# Reading a nanobody interface on a HAD family phosphatase

A lysine on one strand of the target offers a binder several things at once: a positive charge to pair with, a long hydrocarbon stem to lean against, and a backbone to hydrogen-bond with. It belongs to a HAD family phosphatase from Nitrososphaera sp., and the binder is a nanobody (VHH). Every structure here is predicted, and every verdict on binding is computed from those models rather than measured.

Target sequence: MMIFDLHGTLVSFEIDYDRLRKELGANFNSDFTRIMESISKLGENDRKAAFAMLDDFELNSLDTLKIKDHARNVLEKARKKDYIICLVTLQGKKPTSEIMKRLEISNKFDYVVTRDDVVPRLEQISRCLKKFNVLGQDTLVIGDKAHDYHSASTLQCKAYLVRREGGIPFMSLGELQEII

Starting nanobody: QVQLVESGGGPVEAGGSLRLSCAASGRTSSIYIMAWFRQAPGKEREFLSVLKWSDGSTSIADSVKGRFTMSRDPAKITVYLQMNGLKPEDTAVYYCAADFLRLQLNPRLASLYFDWGQGTQVTVSS

Co-folded model of the target and the binder:
């Protein structure tokens, strides 16, 4: 099984996080320096409203949407090898569906876990393992942040980051294409 | 974690033979594959051979095929590289590596492996 993160791993687009933090702070009269942590402290109605604001903000940021070099080839090669392919993301279901539609990659994934399903990356990866009854030692996780590696390692998965980060195993998408 | 320790390196005359050993310890039950690489000064690590632990089957790089063979001792959790017809061009540090991921990935790429030994020097004089 292969598990991919979306933003910063397979795709890129520019998000004005400073503007998003200001709009959330003004709307909920709180500090949103750590957006997801701050949202988790909101009451249920305010949390739903915050997620709706994130969805709109993410959807409105897609003018700069690009698929990363080699990402299509990696997904195609993994499909040809009959790997189970999962997507995990902290983006909302609506923006994720729109990204996959625009890039024509919706049919590359057997299972998709968004922030609307569960937020902690550990729980997102755990749902992929349970969904397909797959062991961590049969699973490769590809992300772009230290949290992707640490969450995967806790579940006994092999993991790489597509960018260099302080001693964590690195593999470019070009190298990943050659390993598959 | 798997710890790997290479041995059997040293000086040898051209045309000679050496047998390298790599002993594995720690979580050895998780080993799926073991491999030999080498690194000459100023060069990238070069793939030499890989062994699948479940059945002992091997694959050898074309550059050393017919001169190098890989084998194992399951009781000692050890792999070997038998090197015959050694040339000055074989002078390098020789590394053992291991991986646990059972997904069928390309084992020839050094970036696959997280567990590495310290290396053993082989020096072939003319």
């Amino acid at each position: 099984m292969m598990i991919f993160d979306l933003h910063g791993t397979l795709v890129s687009f520019e998000i004005d996080y400073d503007r998003l933090r200001k709009e959330l702070g003004a709307n909920f009269n709180s500090d949103f320096t750590r957006i997801m942590e701050s949202i988790s402290k909101l009451g249920e109605n305010d949390r739903k409203a915050a997620f709706a604001m994130l969805d709109d903000f993410e959807l409105n940021s897609l003018d700069t949407l690009k698929i990363k070099d080699h990402a299509r080839n990696v997904l195609e090669k993994a499909r040809k090898k009959d790997y189970i392919i999962c997507l995990v993301t902290l983006q909302g279901k609506k923006p994720t569906s729109e990204i996959m539609k625009r890039l024509e990659i919706s049919n590359k994934f057997d299972y998709v876990v968004t922030r609307d399903d569960v937020v902690p990356r550990l729980e997102q990866i755990s749902r992929c393992l349970k969904k397909f009854n797959v062991l961590g030692q049969d699973t490769l996780v590809i992300g772009d942040k230290a949290h992707d590696y640490h969450s995967a390692s806790t579940l006994q998965c092999k993991a790489y980051l597509v960018r260099r980060e302080g001693g964590i195993p690195f593999m470019s998408l070009g190298e990943l294409q050659e390993i598959i | 974690q798997v710890q790997l320790v290479e041995s059997g390196g040293g000086p040898v005359e051209a045309g000679g033979s050496l047998r390298l050993s790599c002993a594995a310890s720690g979580r050895t039950s998780s080993i799926y594959i073991m491999a030999w690489f080498r690194q000459a000064p100023g060069k990238e690590r070069e793939f030499l051979s890989v062994l699948k632990w479940s059945d002992g089957s091997t694959s050898i790089a074309d550059s050393v095929k017919g001169r190098f063979t890989m084998s194992r001792d399951p009781a000692k959790i050890t792999v070997y590289l038998q090197m015959n017809g050694l040339k000055p061009e074989d002078t390098a540090v020789y590394y053992c590596a291991a991986d646990f991921l059972r997904l069928q990935l390309n084992p020839r790429l050094a970036s696959l492996y997280f567990d590495w030994g310290q290396g053993t020097q082989v020096t072939v004089s003319s």

Numbering runs sequentially along each chain and follows no antibody scheme. The lysine is the target's Lys158. The nanobody reaches it with CDR3, the loop that holds every mutation below. Each variant is made from, and compared with, the best design so far, called the incumbent.

## L109V/L112F

What happens when one binder leucine shrinks to valine and another grows to phenylalanine? L109V/L112F underperforms the starting design by a wide margin in silico and is dropped.

Leu109 originally rests against the target's Glu178 and Ile179, while Leu112 makes backbone hydrogen bonds to Lys158 and Tyr160. The variant cannot be placed reliably on the target. Valine may be too short or phenylalanine too bulky, but the pair cannot tell us which.

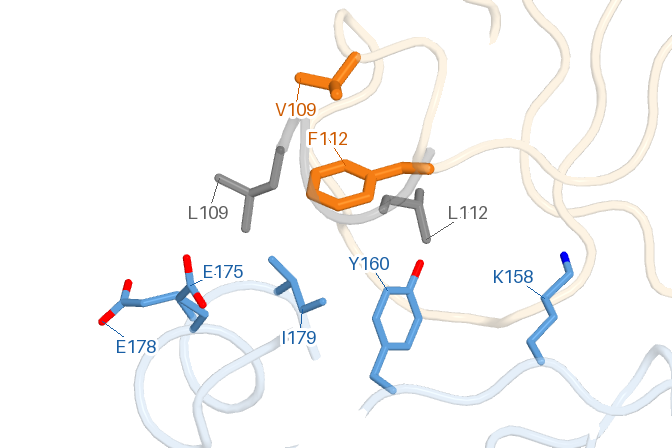
L109V/L112F is shown near target Lys158, Tyr160, Glu178 and Ile179, with old side chains gray, new ones orange and target residues blue. Only one of the repeated predictions is pictured each time, with dashes for its possible hydrogen bonds; only those that persist from model to model count as bonds in the text.

## F100I/L105G

How does the loop take isoleucine at position 100 together with glycine at 105? Predicted affinity decreases sharply, and the starting design stays.

The binder's Phe100 lies against target Cys157 and Lys158, and its Leu105 against Ile179 and Ile180. With the ring replaced and the leucine side chain gone, no trustworthy complex emerges. Lost nonpolar contact at either position could be responsible.

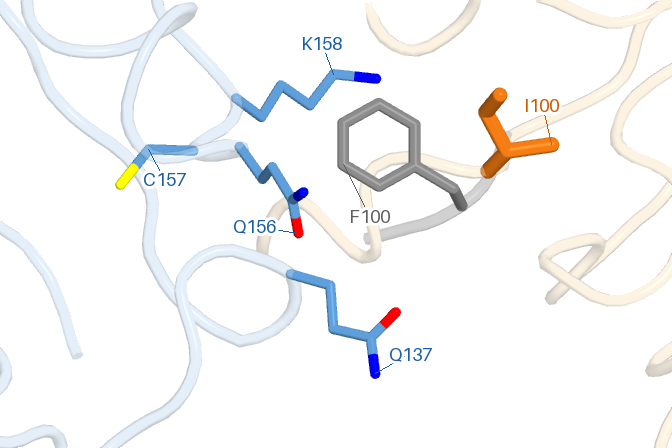
F100I is shown near target Gln137, Cys157 and Lys158, with the variant laid onto the earlier design's pose.

## L103A

What if Leu103 is trimmed to alanine? This variant greatly underperforms the incumbent in silico and is set aside.

Leucine meets the target's Tyr83, whereas the alanine variant has no dependable binding geometry. A lone methyl group probably cannot reach far enough to preserve that contact.

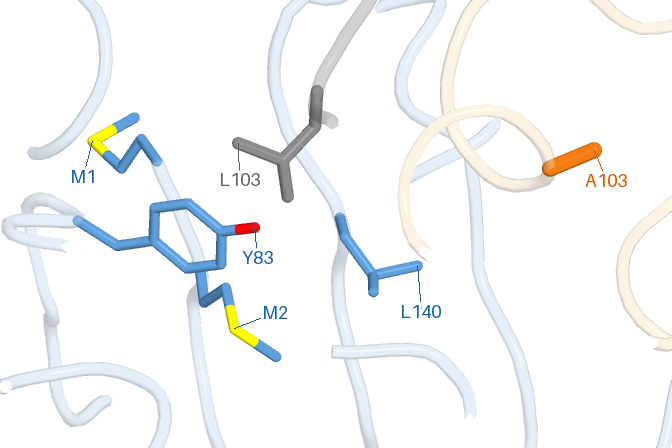
L103A is overlaid on the earlier design's pose beside target Met1, Met2, Tyr83 and Leu140.

## D99I

Suppose the charged Asp99 becomes a nonpolar isoleucine: which way does the prediction move? Predicted affinity decreases steeply, so aspartate stays.

Aspartate forms a salt bridge with the target's Lys158. Isoleucine cannot, and the variant's placement becomes uncertain, suggesting that the charge pair helps anchor the loop.

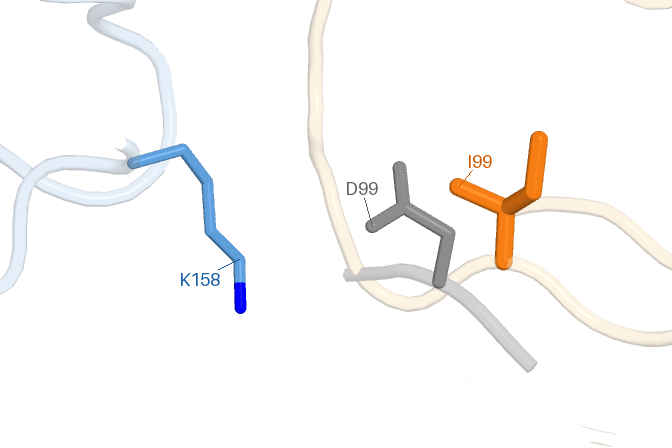
D99I is shown beside target Lys158.

## R102P/L109P

What do prolines at positions 102 and 109 do? They bring a large decrease in predicted affinity, and neither is kept.

The binder's Arg102 hydrogen-bonds to target Gln137, backbone to backbone, and leans on Asp138; its Leu109 meets Glu178 and Ile179. The variant yields no reliable contacts to compare. Proline lacks an amide hydrogen and restricts the backbone, so either mutation might distort the loop.

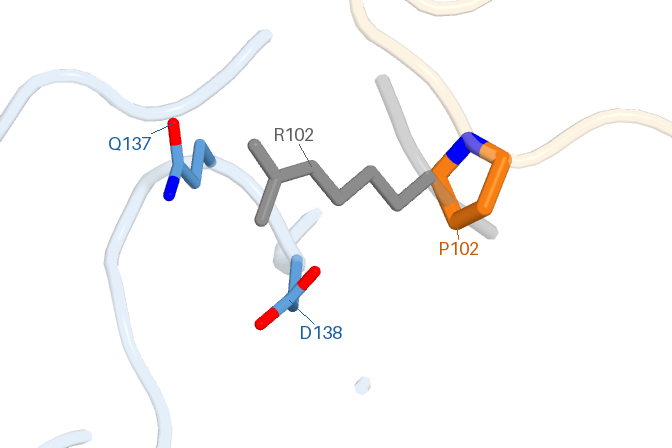
R102P appears near target Gln137 and Asp138, with the variant superimposed on the earlier design's pose.

## Q104K

Does a positive charge at position 104 make a difference? Q104K leaves predicted affinity essentially unchanged and is not adopted.

Glutamine and lysine both make a backbone hydrogen bond to the target's Tyr83, which may be why the side chain matters little. A salt bridge also appears between binder Arg102 and target Asp138, without evident benefit.

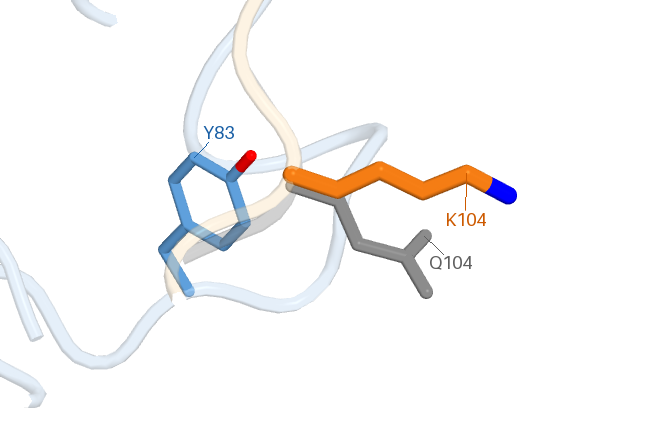
Q104K is shown next to target Tyr83.

## L103M

How does methionine compare with leucine at position 103? L103M outperforms the starting design in silico and becomes the incumbent.

Where leucine contacts the target's Tyr83, methionine also reaches Met2, Asp138 and Leu140. Its longer, unbranched chain seems able to bend into this largely nonpolar patch. Together with the alanine result, that suggests reach matters here.

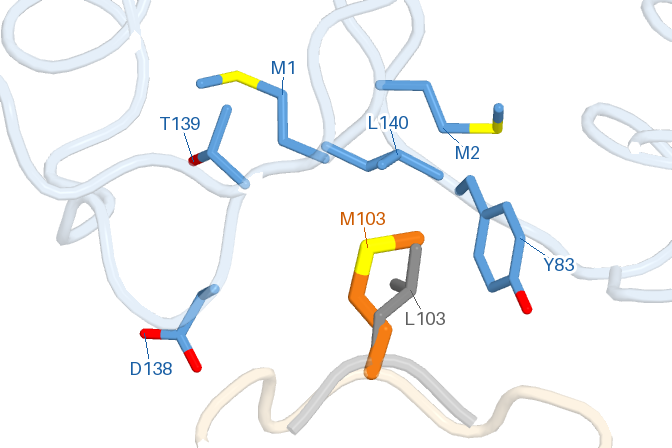
L103M is shown among target Met2, Tyr83, Asp138 and Leu140.

## L105I

And if Leu105 becomes its isomer, isoleucine? Predicted affinity decreases greatly, leaving the L103M design in place.

Leucine nestles against the target's Ile179 and Ile180, but the variant settles into no convincing arrangement. Since size and polarity hardly change, shape is the likely cause: branching closer to the backbone may spoil the fit or alter the loop.

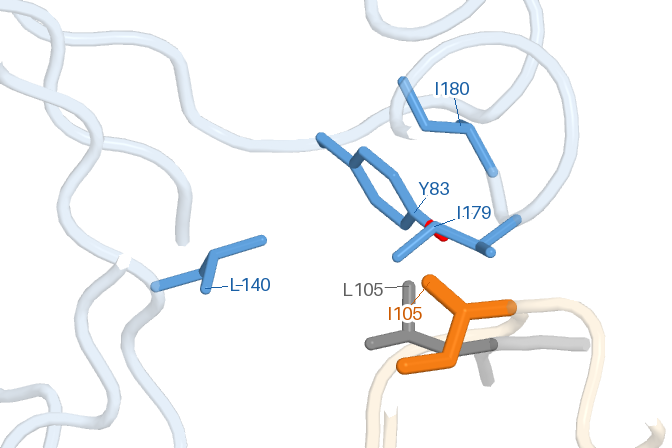
L105I is shown with target Tyr83, Leu140, Ile179 and Ile180.

## L109H/L112V

What follows from histidine at 109 and valine at 112? L109H/L112V far outperforms the incumbent in silico, and both mutations are carried forward with L103M.

His109 touches the target's Glu178 and Ile179 just as leucine does. Val112 keeps the incumbent's contact with Ile179 and backbone hydrogen bond to Lys158, but loses the bond to Tyr160. These contacts do not explain the gain, and neither mutation can be credited alone.

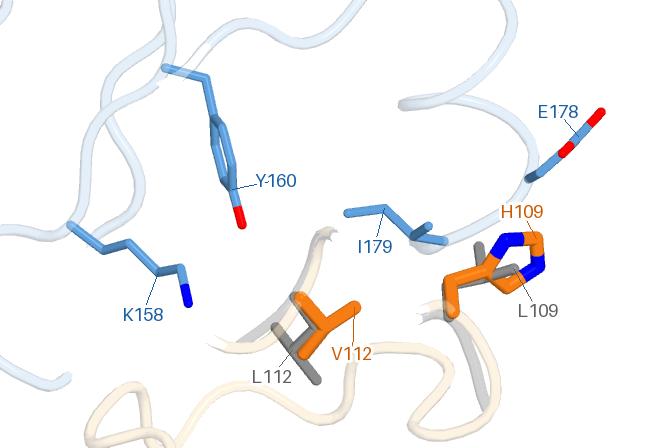
L109H/L112V is shown beside target Lys158, Tyr160, Glu178 and Ile179.

## M103F

Would an aromatic ring suit position 103? M103F underperforms the new incumbent in silico, so methionine remains.

Phenylalanine retains the target's Met2, Tyr83 and Leu140 but gives up Asp138. Elsewhere, binder Leu105 gains contact with Lys158, while Asp99 loses its packing against that lysine and Val112 parts from Ile179. The rigid ring may fit less well and nudge the rest of the loop.

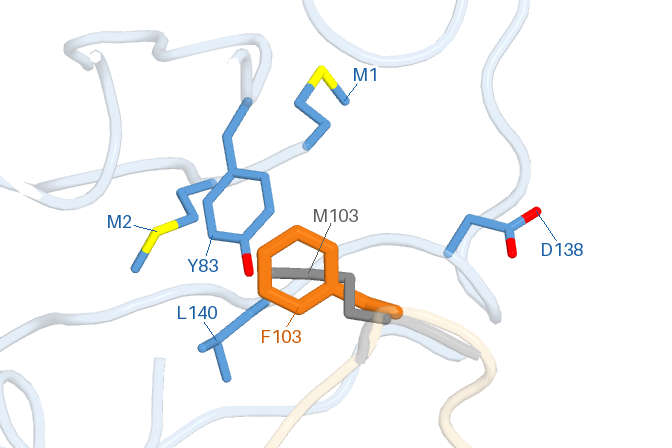
M103F is shown among target Met2, Tyr83, Asp138 and Leu140.

## S111P

What is the effect of turning Ser111 into proline? Predicted affinity decreases, and the incumbent holds.

The backbone hydrogen bond to the target's Tyr160 survives, but serine's hydrogen bond to Glu175 disappears, as does the packing of binder Asp99 against Lys158. Depriving the glutamate of a polar partner is a plausible cost, and proline's stiffness may add to it.

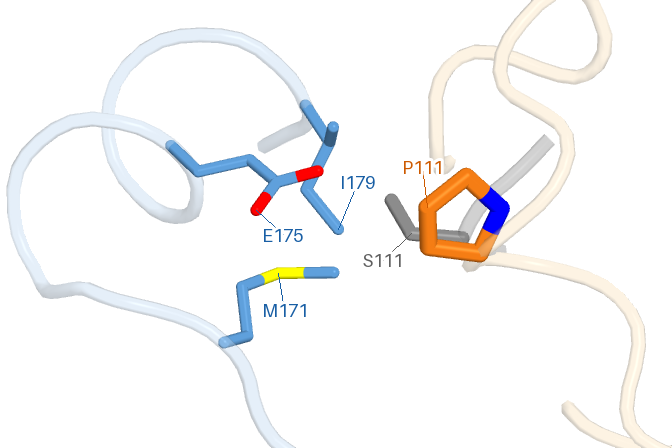
S111P is shown near target Met171, Glu175 and Ile179.

## F100I

How does F100I fare on its own? It underperforms heavily in silico and is discarded.

In the incumbent, Phe100 spreads across the target's Gln137, Cys157 and Lys158. Isoleucine only grazes Gln137, and binder Asp99 again loses its packing against Lys158. The broad ring apparently covers a surface that a compact hydrophobic side chain cannot.

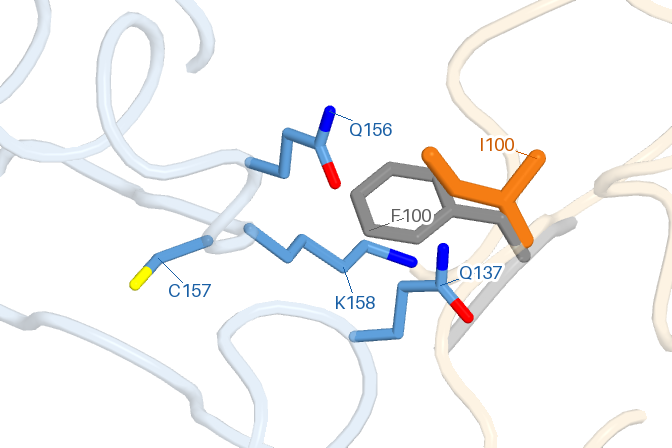
F100I is shown with target Gln137, Gln156, Cys157 and Lys158.

## S111R

What about arginine at position 111? S111R performs about level with the incumbent in silico, so serine is retained.

Arginine keeps the backbone hydrogen bond to target Tyr160, engages Glu175 in a salt bridge and hydrogen-bonds to the backbone of Phe170. However, it also approaches the target's positive Arg164, and binder Asp99 loses its packing against Lys158. Repulsion may cancel the new attractions.

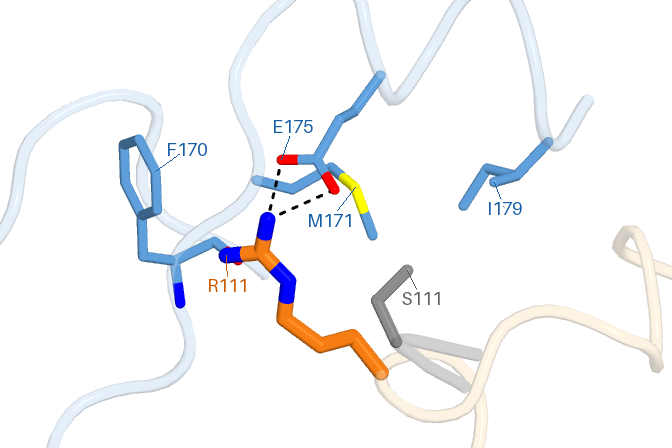
S111R is shown near target Phe170, Met171, Glu175 and Ile179.

## N106S/F114W

Where does a smaller residue at 106, paired with a larger ring at 114, leave us? Predicted affinity holds roughly steady with N106S/F114W, and the incumbent is unchanged.

Ser106 preserves asparagine's contact and main-chain hydrogen bond with target Ile179. Trp114 keeps phenylalanine's contacts with Lys158, Tyr160 and Pro169, adds Tyr149 and Ala159, and hydrogen-bonds to Tyr160. Either the extra contacts are worth little or the mutations offset each other.

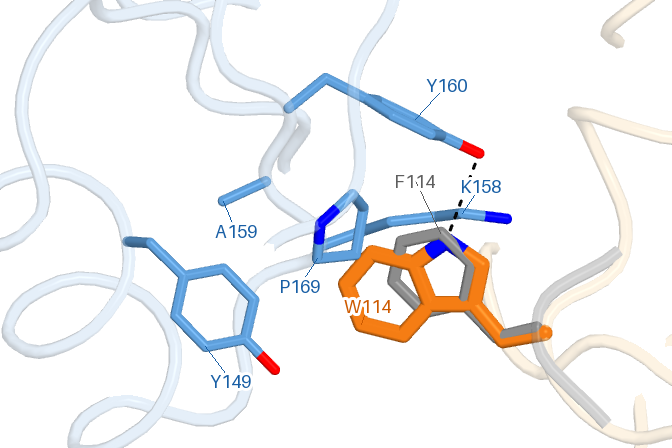
F114W is shown among target Tyr149, Lys158, Tyr160 and Pro169.

## L101S

What happens when Leu101 gives way to a small, polar serine? Predicted affinity increases, and L101S is kept.

Leucine touches the target's Asp138, Thr139, Leu140 and Lys158; serine keeps only Lys158. Around it, binder Phe100 gains a backbone hydrogen bond to Gln137, and Met103 trades Met2 for Met1 and Thr139. Binder Gln104 loses its bond to Tyr83, and Asp99 loses its packing against Lys158 while keeping the salt bridge. The smaller residue may let its neighbours settle more favorably.

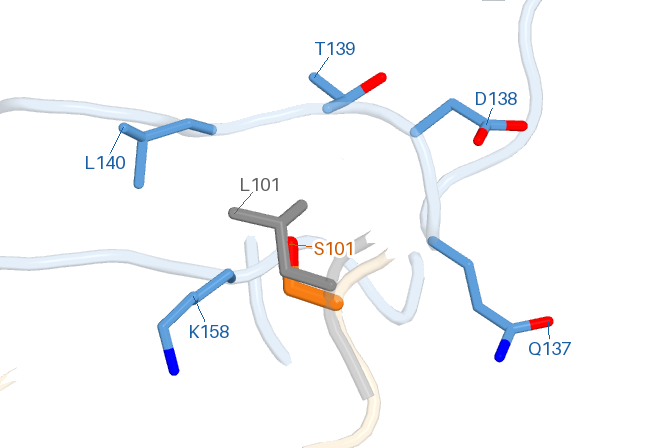
L101S is shown beside target Gln137, Asp138, Thr139, Leu140 and Lys158.

## L101S/L103M/L109H/L112V

The best design overall carries L101S/L103M/L109H/L112V. It far outperforms the starting nanobody in silico, and its interface is predicted with confidence.

Final nanobody: QVQLVESGGGPVEAGGSLRLSCAASGRTSSIYIMAWFRQAPGKEREFLSVLKWSDGSTSIADSVKGRFTMSRDPAKITVYLQMNGLKPEDTAVYYCAADFSRMQLNPRHASVYFDWGQGTQVTVSS

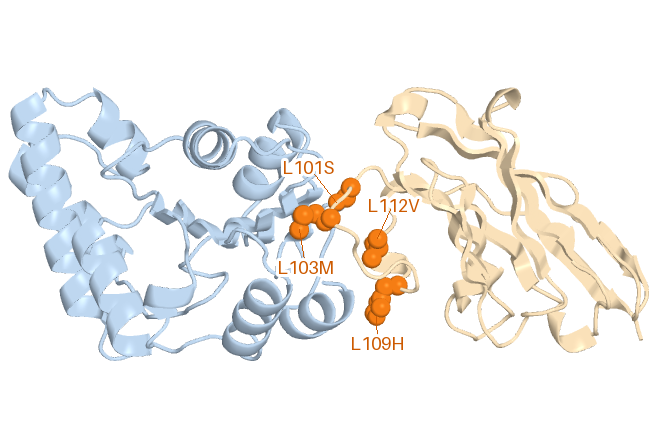
The whole final complex shows the target in pale blue and the binder in pale orange, with side chains that differ from the start as orange spheres.

So what does this target want from a binder? Around its Lys158, the predictions favor an acidic partner at binder position 99 and an aromatic ring at 100. Another ring lies against the lysine from position 114, where both phenylalanine and tryptophan appear acceptable. Toward the target's Tyr83 and Leu140, they favor a long, flexible methionine at 103 with a small serine nearby at 101.

Near the target's Ile179, the preferred binder residues are leucine at 105 and the pair His109 and Val112, while position 111 does best with a hydrogen-bond donor for Glu175. Backbone hydrogen bonds, including those from binder positions 102 and 106, fasten the loop along the site.

The predictions argue against removing the charge at 99 or the ring at 100, and against alanine or phenylalanine at 103, isoleucine at 105 and proline at 111. They also disfavor the combinations R102P/L109P and L109V/L112F.